Researcher: What surface of the target does the binder cover?

Modeller: Mostly an exposed, glycine-rich loop of a bacterial CoA-binding protein. The binder is a nanobody that meets it with all three CDR loops. Everything said here about structures and binding comes from computational prediction, not measurement.

Researcher: The target sequence is: MKMNPEAYGKIAVIGVSGDASKYGHRIFRELLNAGYPVNGVNPKGGFVLGRHIYKNLEDLEPRPDLVITVIPPEATEKIVEQCNKLGIKTIWMQPGSESPKAEKKALEYGIRAVTACFMVKEGLW

The starting nanobody, numbered sequentially along its chain, is: EVQLVESGGGLVQAGDSLRLSCTASGRTINDVLVAWFRQAPGKEREFVSVINHAADDMDYADSVRGRFSISADSAKNTVYLQMNSLKPEDTAVYYCAVALNIDYVLPGDLSDFDHWGQGTQVTVSS

Folding the sequences together gives this model.
């Protein structure tokens, strides 16, 4: 049971794949179906599940309130830098996306970093 | 069968505006992605803009972002391309296309589009 899909504000999922078997695709699908205000980001762009996939986090308007990463750890480090530049204060690193270096940078920037499965915490899985 | 008919092309001056129309039959535009492509002489067909009208979601090629806007009228089953601040480099045949499977579409991959119109010529003189 979900409590309030709007509670986190606007969500950006980084690493949304067109491959339906991939973790980023599944997360995006479930968040869309559950009514979360979510956008997907992938450098390839395109459309996934009928939704425009942004090539860069900075292209989202309005700015997201929460970033969820489903990308390799080294790429997560770059996303933390972008969050700092854009004033995004919360990053949620999915299992497999965590980086000790990214977590350290987030702490230095005053960005709240969560290393957990968002879908489990929200009761969607 | 899905058919697409483009209209609204013509000869205009640099800086002018022009609106293209793509009217679909055989399928509602609410169930598909509708895109505009263009092909300049001696060049490959390239993506211009795409819309998922049901989701109110669209994208643009970088070369036209801010100048072109895509929209739709589901009552007329028609997609529009408003082209403002036209430049000579915008001269091309403009094609409307439809992707029936919207689960994963890369607009730069022409093979993702199942049906194409005949095209309408836009010529922008300097």

How do they fit together?

Modeller: The binder's Leu33, Val50 and Asp59 gather around the target's Phe47. CDR2 lies against the target's Gly50, Arg51 and His52, while CDR3 makes backbone hydrogen bonds with Phe47, Leu49 and Gly50. This is our initial working design, and each step is compared with the working design of the moment.

Researcher: Take valine in place of the binder's Pro107. Would you keep it or drop it?

Modeller: Drop it; predicted binding suffers badly. Pro107, in CDR3, only grazes the target's Gly46, yet with valine no reliable complex emerges. So little contact cannot explain that, but proline restricts the backbone and may hold the loop in shape.

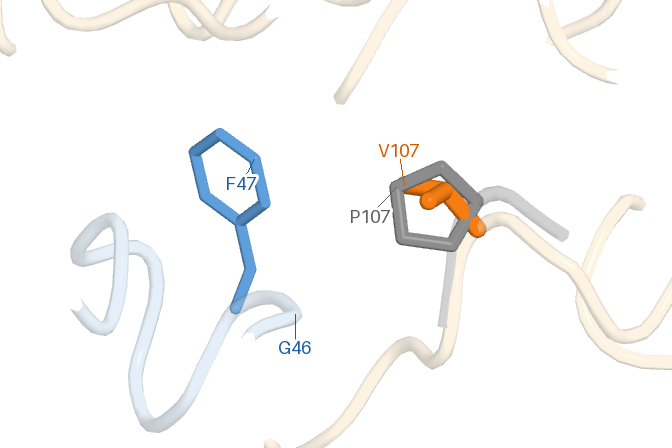
Valine in place of Pro107 near the target's Gly46 and Phe47, with the old side chain gray, the new one orange and target residues blue. Throughout, dashed lines are the polar contacts of just the one model drawn; only those that persist from model to model count as bonds in the text.

Researcher: Does glutamate in place of Asp57, in CDR2, loosen the binder's hold?

Modeller: No, the predicted hold is about the same. Both acids form a salt bridge with the target's Arg51 and a hydrogen bond to its His52 backbone. The longer glutamate gives up packing against His52, apparently at little cost. Asp57 stays.

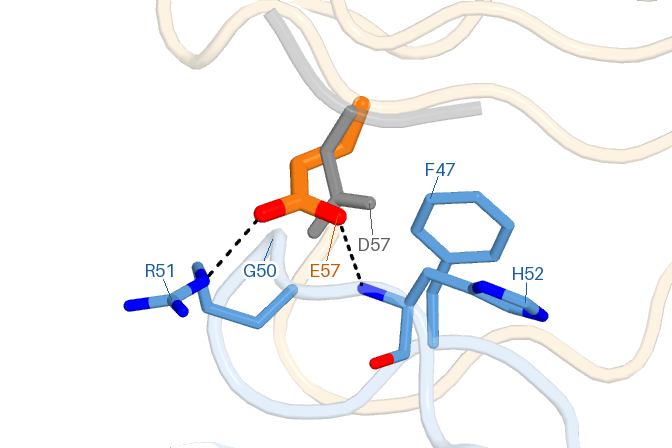
Glutamate in place of Asp57, with the target's Arg51 and His52.

Researcher: Does serine in place of Asp57 enhance affinity?

Modeller: Yes, predicted affinity is enhanced, and Ser57 joins the working design. It loses the salt bridge and aspartate's packing but retains the hydrogen bond to the target's His52 backbone. The charge therefore seems dispensable. A small hydroxyl group may supply that bond without the cost of stripping water from a carboxylate.

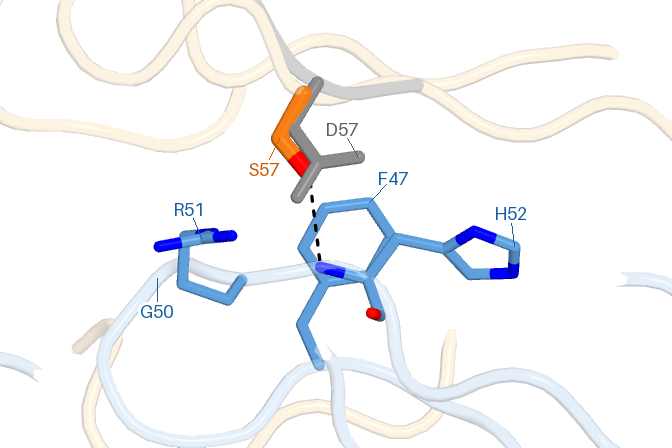
Serine in place of Asp57, with the target's Arg51 and His52.

Researcher: Summarise what methionine in place of Asp59, also in CDR2, does to binding.

Modeller: It greatly reduces predicted binding, so Asp59 remains. In the working design, aspartate lies against the target's Phe47 and His52 and now also hydrogen-bonds to His52. Methionine preserves the packing but loses the bond, and the binder's Pro107 loses a contact it had acquired with Phe47. Hydrophobic contact alone seems insufficient here.

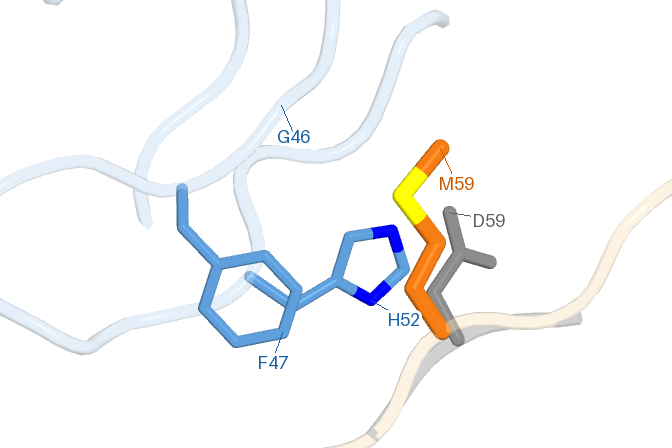
Methionine in place of Asp59, with the target's Phe47 and His52.

Researcher: In which direction does glutamine in place of Ala55 push binding?

Modeller: Upward, in the prediction, and Gln55 is carried forward. Alanine at this CDR2 position scarcely reaches the target's Gly50 and Arg51, whereas glutamine is long enough to rest on both. The neighbours adjust too: the binder's Asn52 loses its hydrogen bond to Gly50, and its Ile102 moves both packing and backbone bonding from Gly50 to Leu49. The gain may come from the added reach, the rearrangement or both.

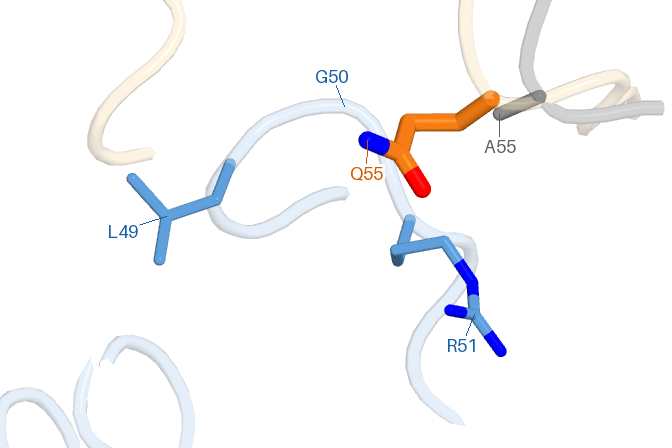
Glutamine in place of Ala55, with the target's Leu49, Gly50 and Arg51.

Researcher: Would you keep or drop tryptophan in place of Leu33, in CDR1?

Modeller: Drop it; computed binding falls sharply. Leucine sits against the target's Phe47, and with tryptophan the binder has no dependable placement. The large indole ring probably cannot fit among the binder side chains already surrounding Phe47.

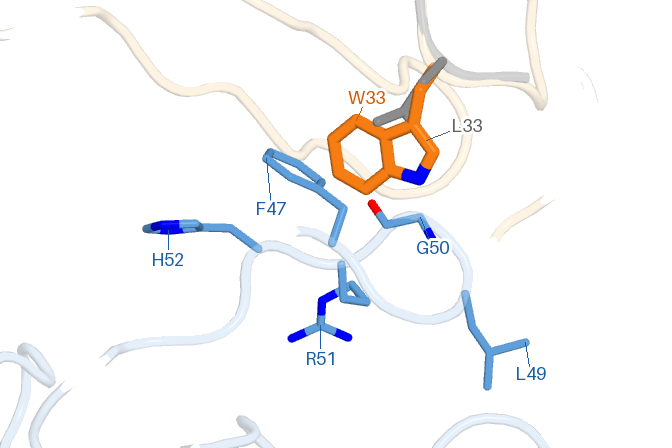
Tryptophan in place of Leu33, laid onto the earlier design's pose, with the target's Phe47, Leu49 and Gly50.

Researcher: Does tryptophan in place of Leu106, in CDR3, weaken the hold?

Modeller: Yes, the modelled hold is reduced, and Leu106 stays. Leucine only brushes the target's Lys44, Gly45 and Gly46, while tryptophan settles against both glycines. The extra contact does not account for the decline, though this turn may offer too little hydrophobic surface to repay a large ring.

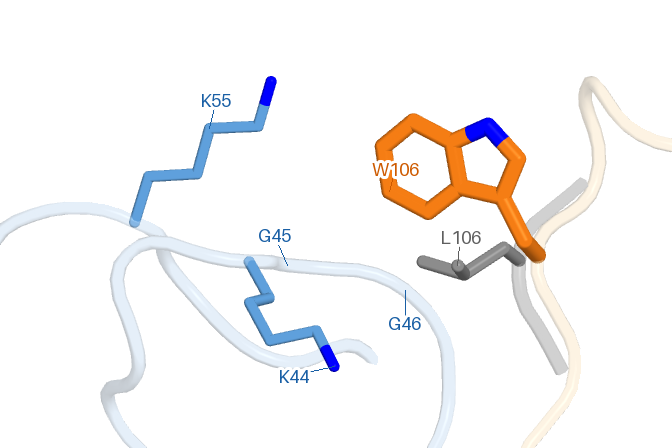
Tryptophan in place of Leu106, with the target's Lys44, Gly45 and Gly46.

Researcher: Does phenylalanine in place of Ser57 improve affinity over the working design?

Modeller: No, predicted affinity is much diminished, so serine remains. By now Ser57 touches the target's Arg51 as well as bonding to the His52 backbone. Phenylalanine does neither and leans on His52 instead. The binder's Asn52 and His53 make new contacts, but Gln55 comes away from the target's Gly50 and Arg51. The ring appears to displace CDR2 while removing a polar anchor.

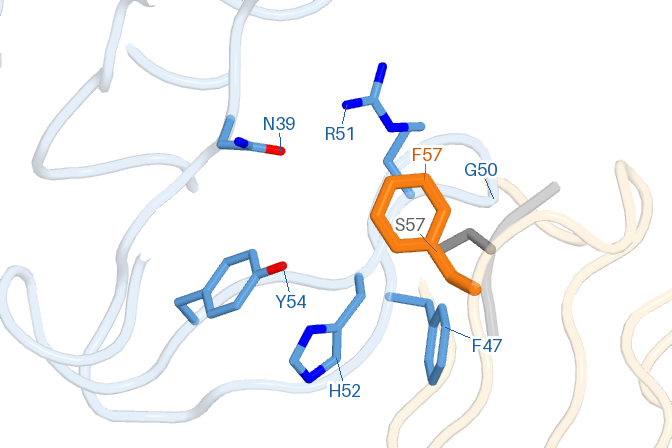
Phenylalanine in place of Ser57, with the target's Gly50, Arg51 and His52.

Researcher: What is the consequence of phenylalanine in place of Tyr104, in CDR3?

Modeller: Reduced binding is predicted, and Tyr104 is retained. Either ring rests on the target's Gly18 and Val48, although with phenylalanine the binder's Ile102 slips from Leu49 back toward Gly50. Only a hydroxyl is removed, so it may help position the loop, but the ring's own contacts don't show how.

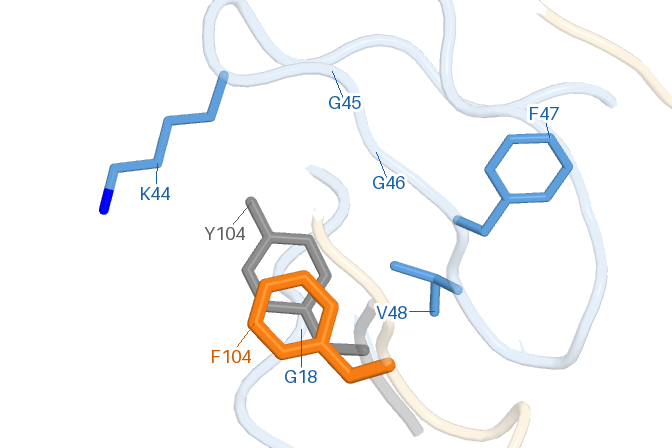
Phenylalanine in place of Tyr104, with the target's Gly18, Gly45 and Val48.

Researcher: Which way does threonine in place of Gln55 move binding?

Modeller: Steeply downward in the model, so Gln55 stays. Threonine still touches the target's Arg51 but exchanges packing on Gly50 for a hydrogen bond to its backbone. The binder's Asn52 and Ile102 also regain their bonds to Gly50. More hydrogen bonds need not make a better design. Since glutamine outperforms both alanine and threonine, its length probably matters.

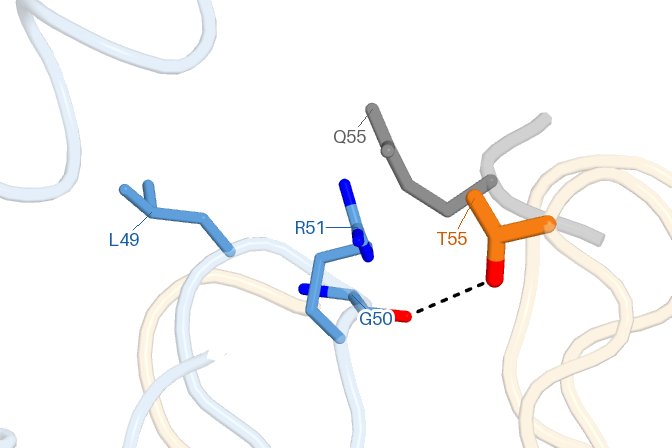
Threonine in place of Gln55, with the target's Gly50 and Arg51.

Researcher: Keep or drop tyrosine in place of Ile102, in CDR3?

Modeller: Drop it; binding is expected to suffer heavily. Isoleucine packs against the target's Leu49 and makes a backbone hydrogen bond with it. Tyrosine loses both and lies on Gly50, to which the binder's Asn52 bonds again. An aliphatic side chain seems the better match for Leu49, and the ring may push the backbones out of alignment.

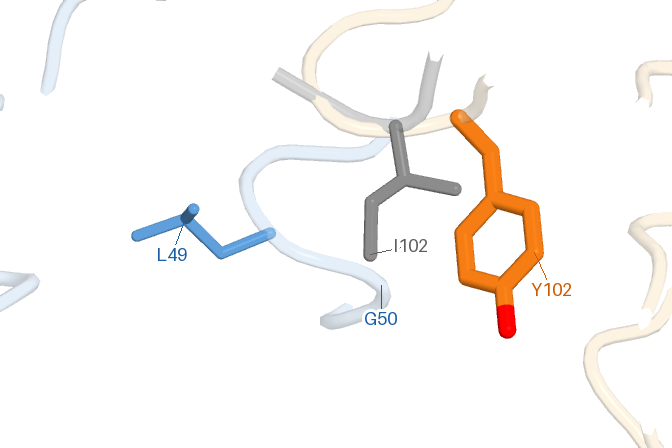
Tyrosine in place of Ile102, with the target's Leu49 and Gly50.

Researcher: Does threonine in place of Leu33 reduce the hold?

Modeller: Yes, the predicted hold is greatly reduced, and Leu33 stays. As with tryptophan, no trustworthy arrangement of the complex appears. Threonine is shorter and more polar than leucine, and probably covers the target's Phe47 poorly. Together, these variants suggest that the position needs a medium-sized hydrophobic side chain.

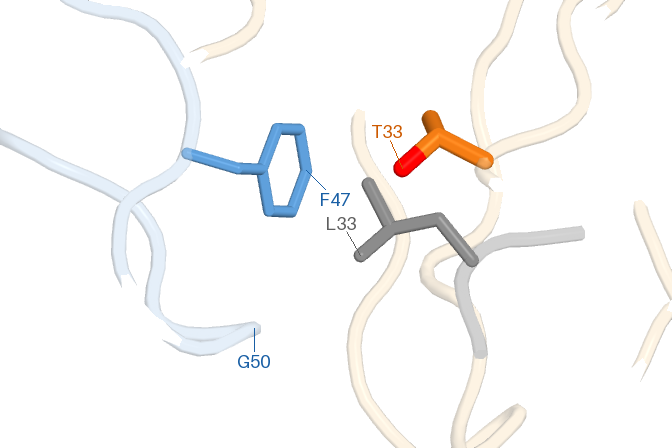
Threonine in place of Leu33, with the target's Phe47 and Gly50.

Researcher: Does glutamine in place of Asp103, in CDR3, raise affinity?

Modeller: Yes, computed affinity rises, and Gln103 enters the working design. Aspartate contributes only a backbone hydrogen bond with the target's Leu49. Glutamine preserves it and reaches a second target loop, hydrogen-bonding to the backbone of Gly18 and packing against Ala20. Its extra length and an amide that can donate hydrogen bonds plausibly explain the gain.

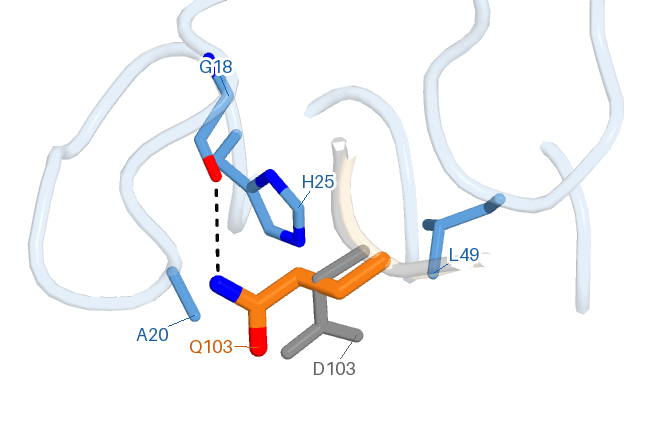
Glutamine in place of Asp103, with the target's Gly18, Ala20 and Leu49.

Researcher: Sum up the effect of valine in place of Ser57.

Modeller: Much weaker predicted binding, so Ser57 is retained. The model cannot place this variant with confidence, leaving no new contacts to interpret. Valine lacks a hydroxyl to offer the target's His52 backbone, and its branching may crowd the space beside Arg51.

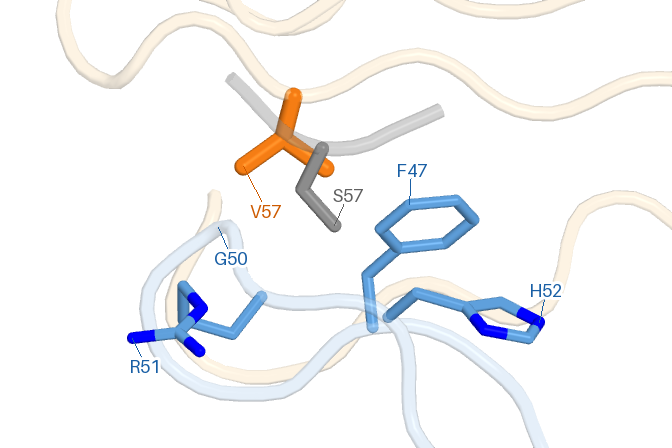
Valine in place of Ser57, with the target's Arg51 and His52.

Researcher: Where does valine in place of Pro107 push binding in the present working design?

Modeller: Downward, by prediction, though less severely than before. Pro107 stays. This time a complex forms, and valine touches the target's Phe47 as proline does. The losses lie elsewhere in CDR3: Gln103 leaves the target's Gly18 and Ala20, and Tyr104 loses a hydrogen bond that the working design now makes to the Gly45 backbone. Ile102 meanwhile returns to Gly50. That fits the idea that proline shapes the loop.

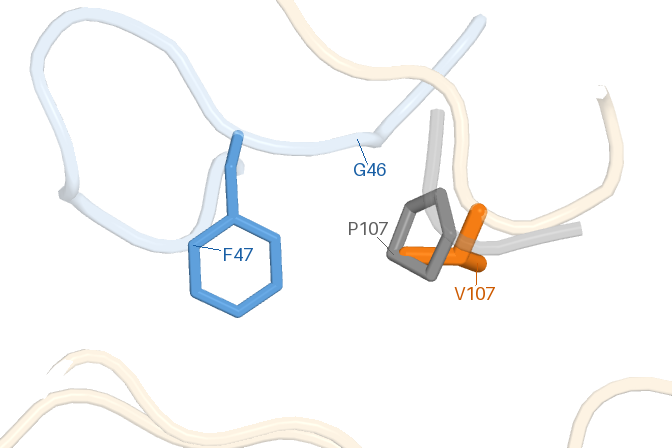
Valine in place of Pro107, with the target's Gly46 and Phe47.

Researcher: Would you keep alanine in place of Ser57?

Modeller: No, drop it; modelled binding suffers greatly. Without the hydroxyl, the bond to the target's His52 backbone and the contact with Arg51 disappear, and alanine merely skims Phe47 and His52. The binder's Ile102 shifts from Leu49 to Gly50, and Gln103 loses Gly18 and Ala20. Small size is apparently not enough: serine, aspartate and glutamate, the residues that fare best here, all make that hydrogen bond.

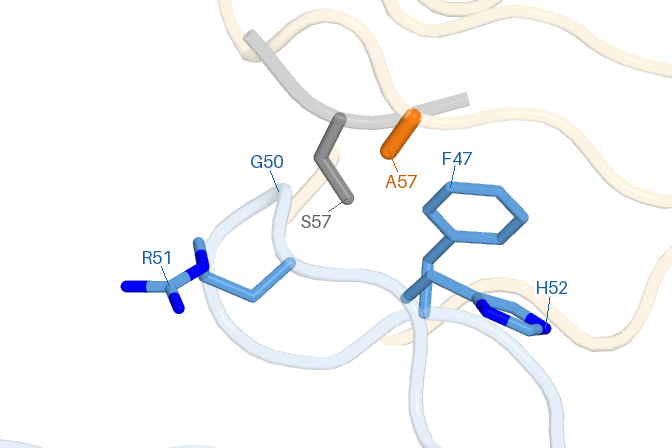
Alanine in place of Ser57, with the target's Phe47, Arg51 and His52.

Researcher: Does proline in place of Asp59 loosen the hold?

Modeller: Yes, the predicted hold is weaker, and Asp59 stays. Like methionine, proline contacts the target's Phe47 and His52 without the hydrogen bond to His52. The binder's Leu33 and Ile102 gain contact with Gly50, but Gln55 loses its packing and Ser57 its hydrogen bond. Both replacements point to a need for a polar partner for His52, and proline may also distort the strand.

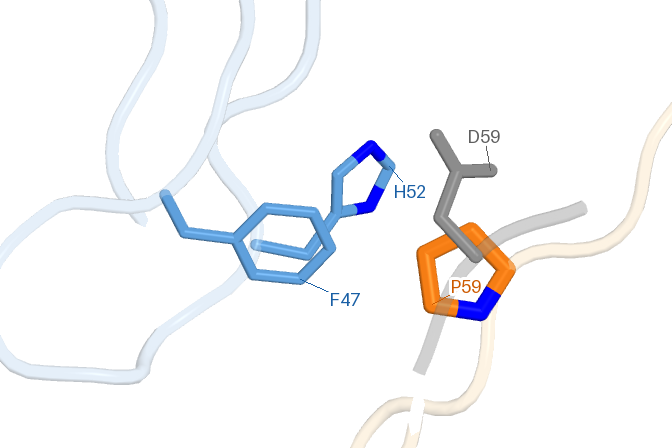
Proline in place of Asp59, with the target's Phe47 and His52.

Researcher: Which design comes out best overall?

Modeller: The one with glutamine in place of Ala55, serine in place of Asp57 and glutamine in place of Asp103. It is predicted to bind far better than the starting nanobody, with a confidently modelled interface.

Its sequence is: EVQLVESGGGLVQAGDSLRLSCTASGRTINDVLVAWFRQAPGKEREFVSVINHAQDSMDYADSVRGRFSISADSAKNTVYLQMNSLKPEDTAVYYCAVALNIQYVLPGDLSDFDHWGQGTQVTVSS

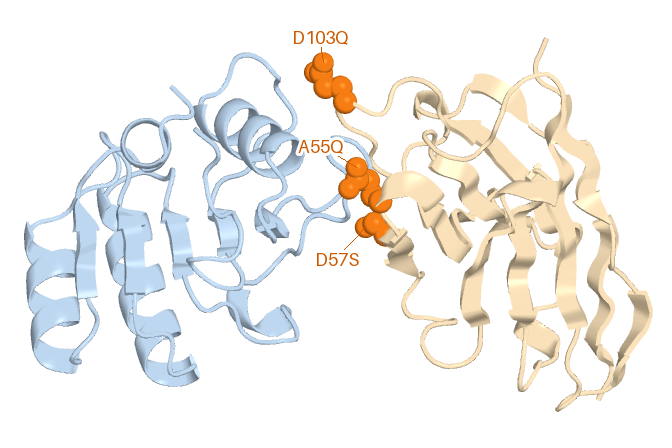
The whole final complex, with the target pale blue, the binder pale orange and the side chains that differ from the start as orange spheres.

Researcher: So what does this target want from a binder?

Modeller: The predictions favor a close fit around the target's Phe47, supplied by the binder's Leu33, Val50, Asp59 and Pro107, with a medium-sized hydrophobic residue at 33. In CDR2, they favor a long glutamine at 55 lying over the target's Gly50 and Arg51, and hydrogen-bonding side chains facing its His52: a small serine at 57 and aspartate at 59. A salt bridge to Arg51 appears unnecessary.

In CDR3, they favor backbone pairing of Ile102 and Gln103 with the target's Leu49, and of Val105 with its Phe47. Position 102 suits an aliphatic side chain, 103 an amide that reaches Gly18 and Ala20, 104 a tyrosine with its hydroxyl, and 107 a proline that probably steadies the loop. They argue against large rings at 33, 57, 102 and 106, shorter side chains at 33 and 55, and nonpolar replacements at 57 and 59.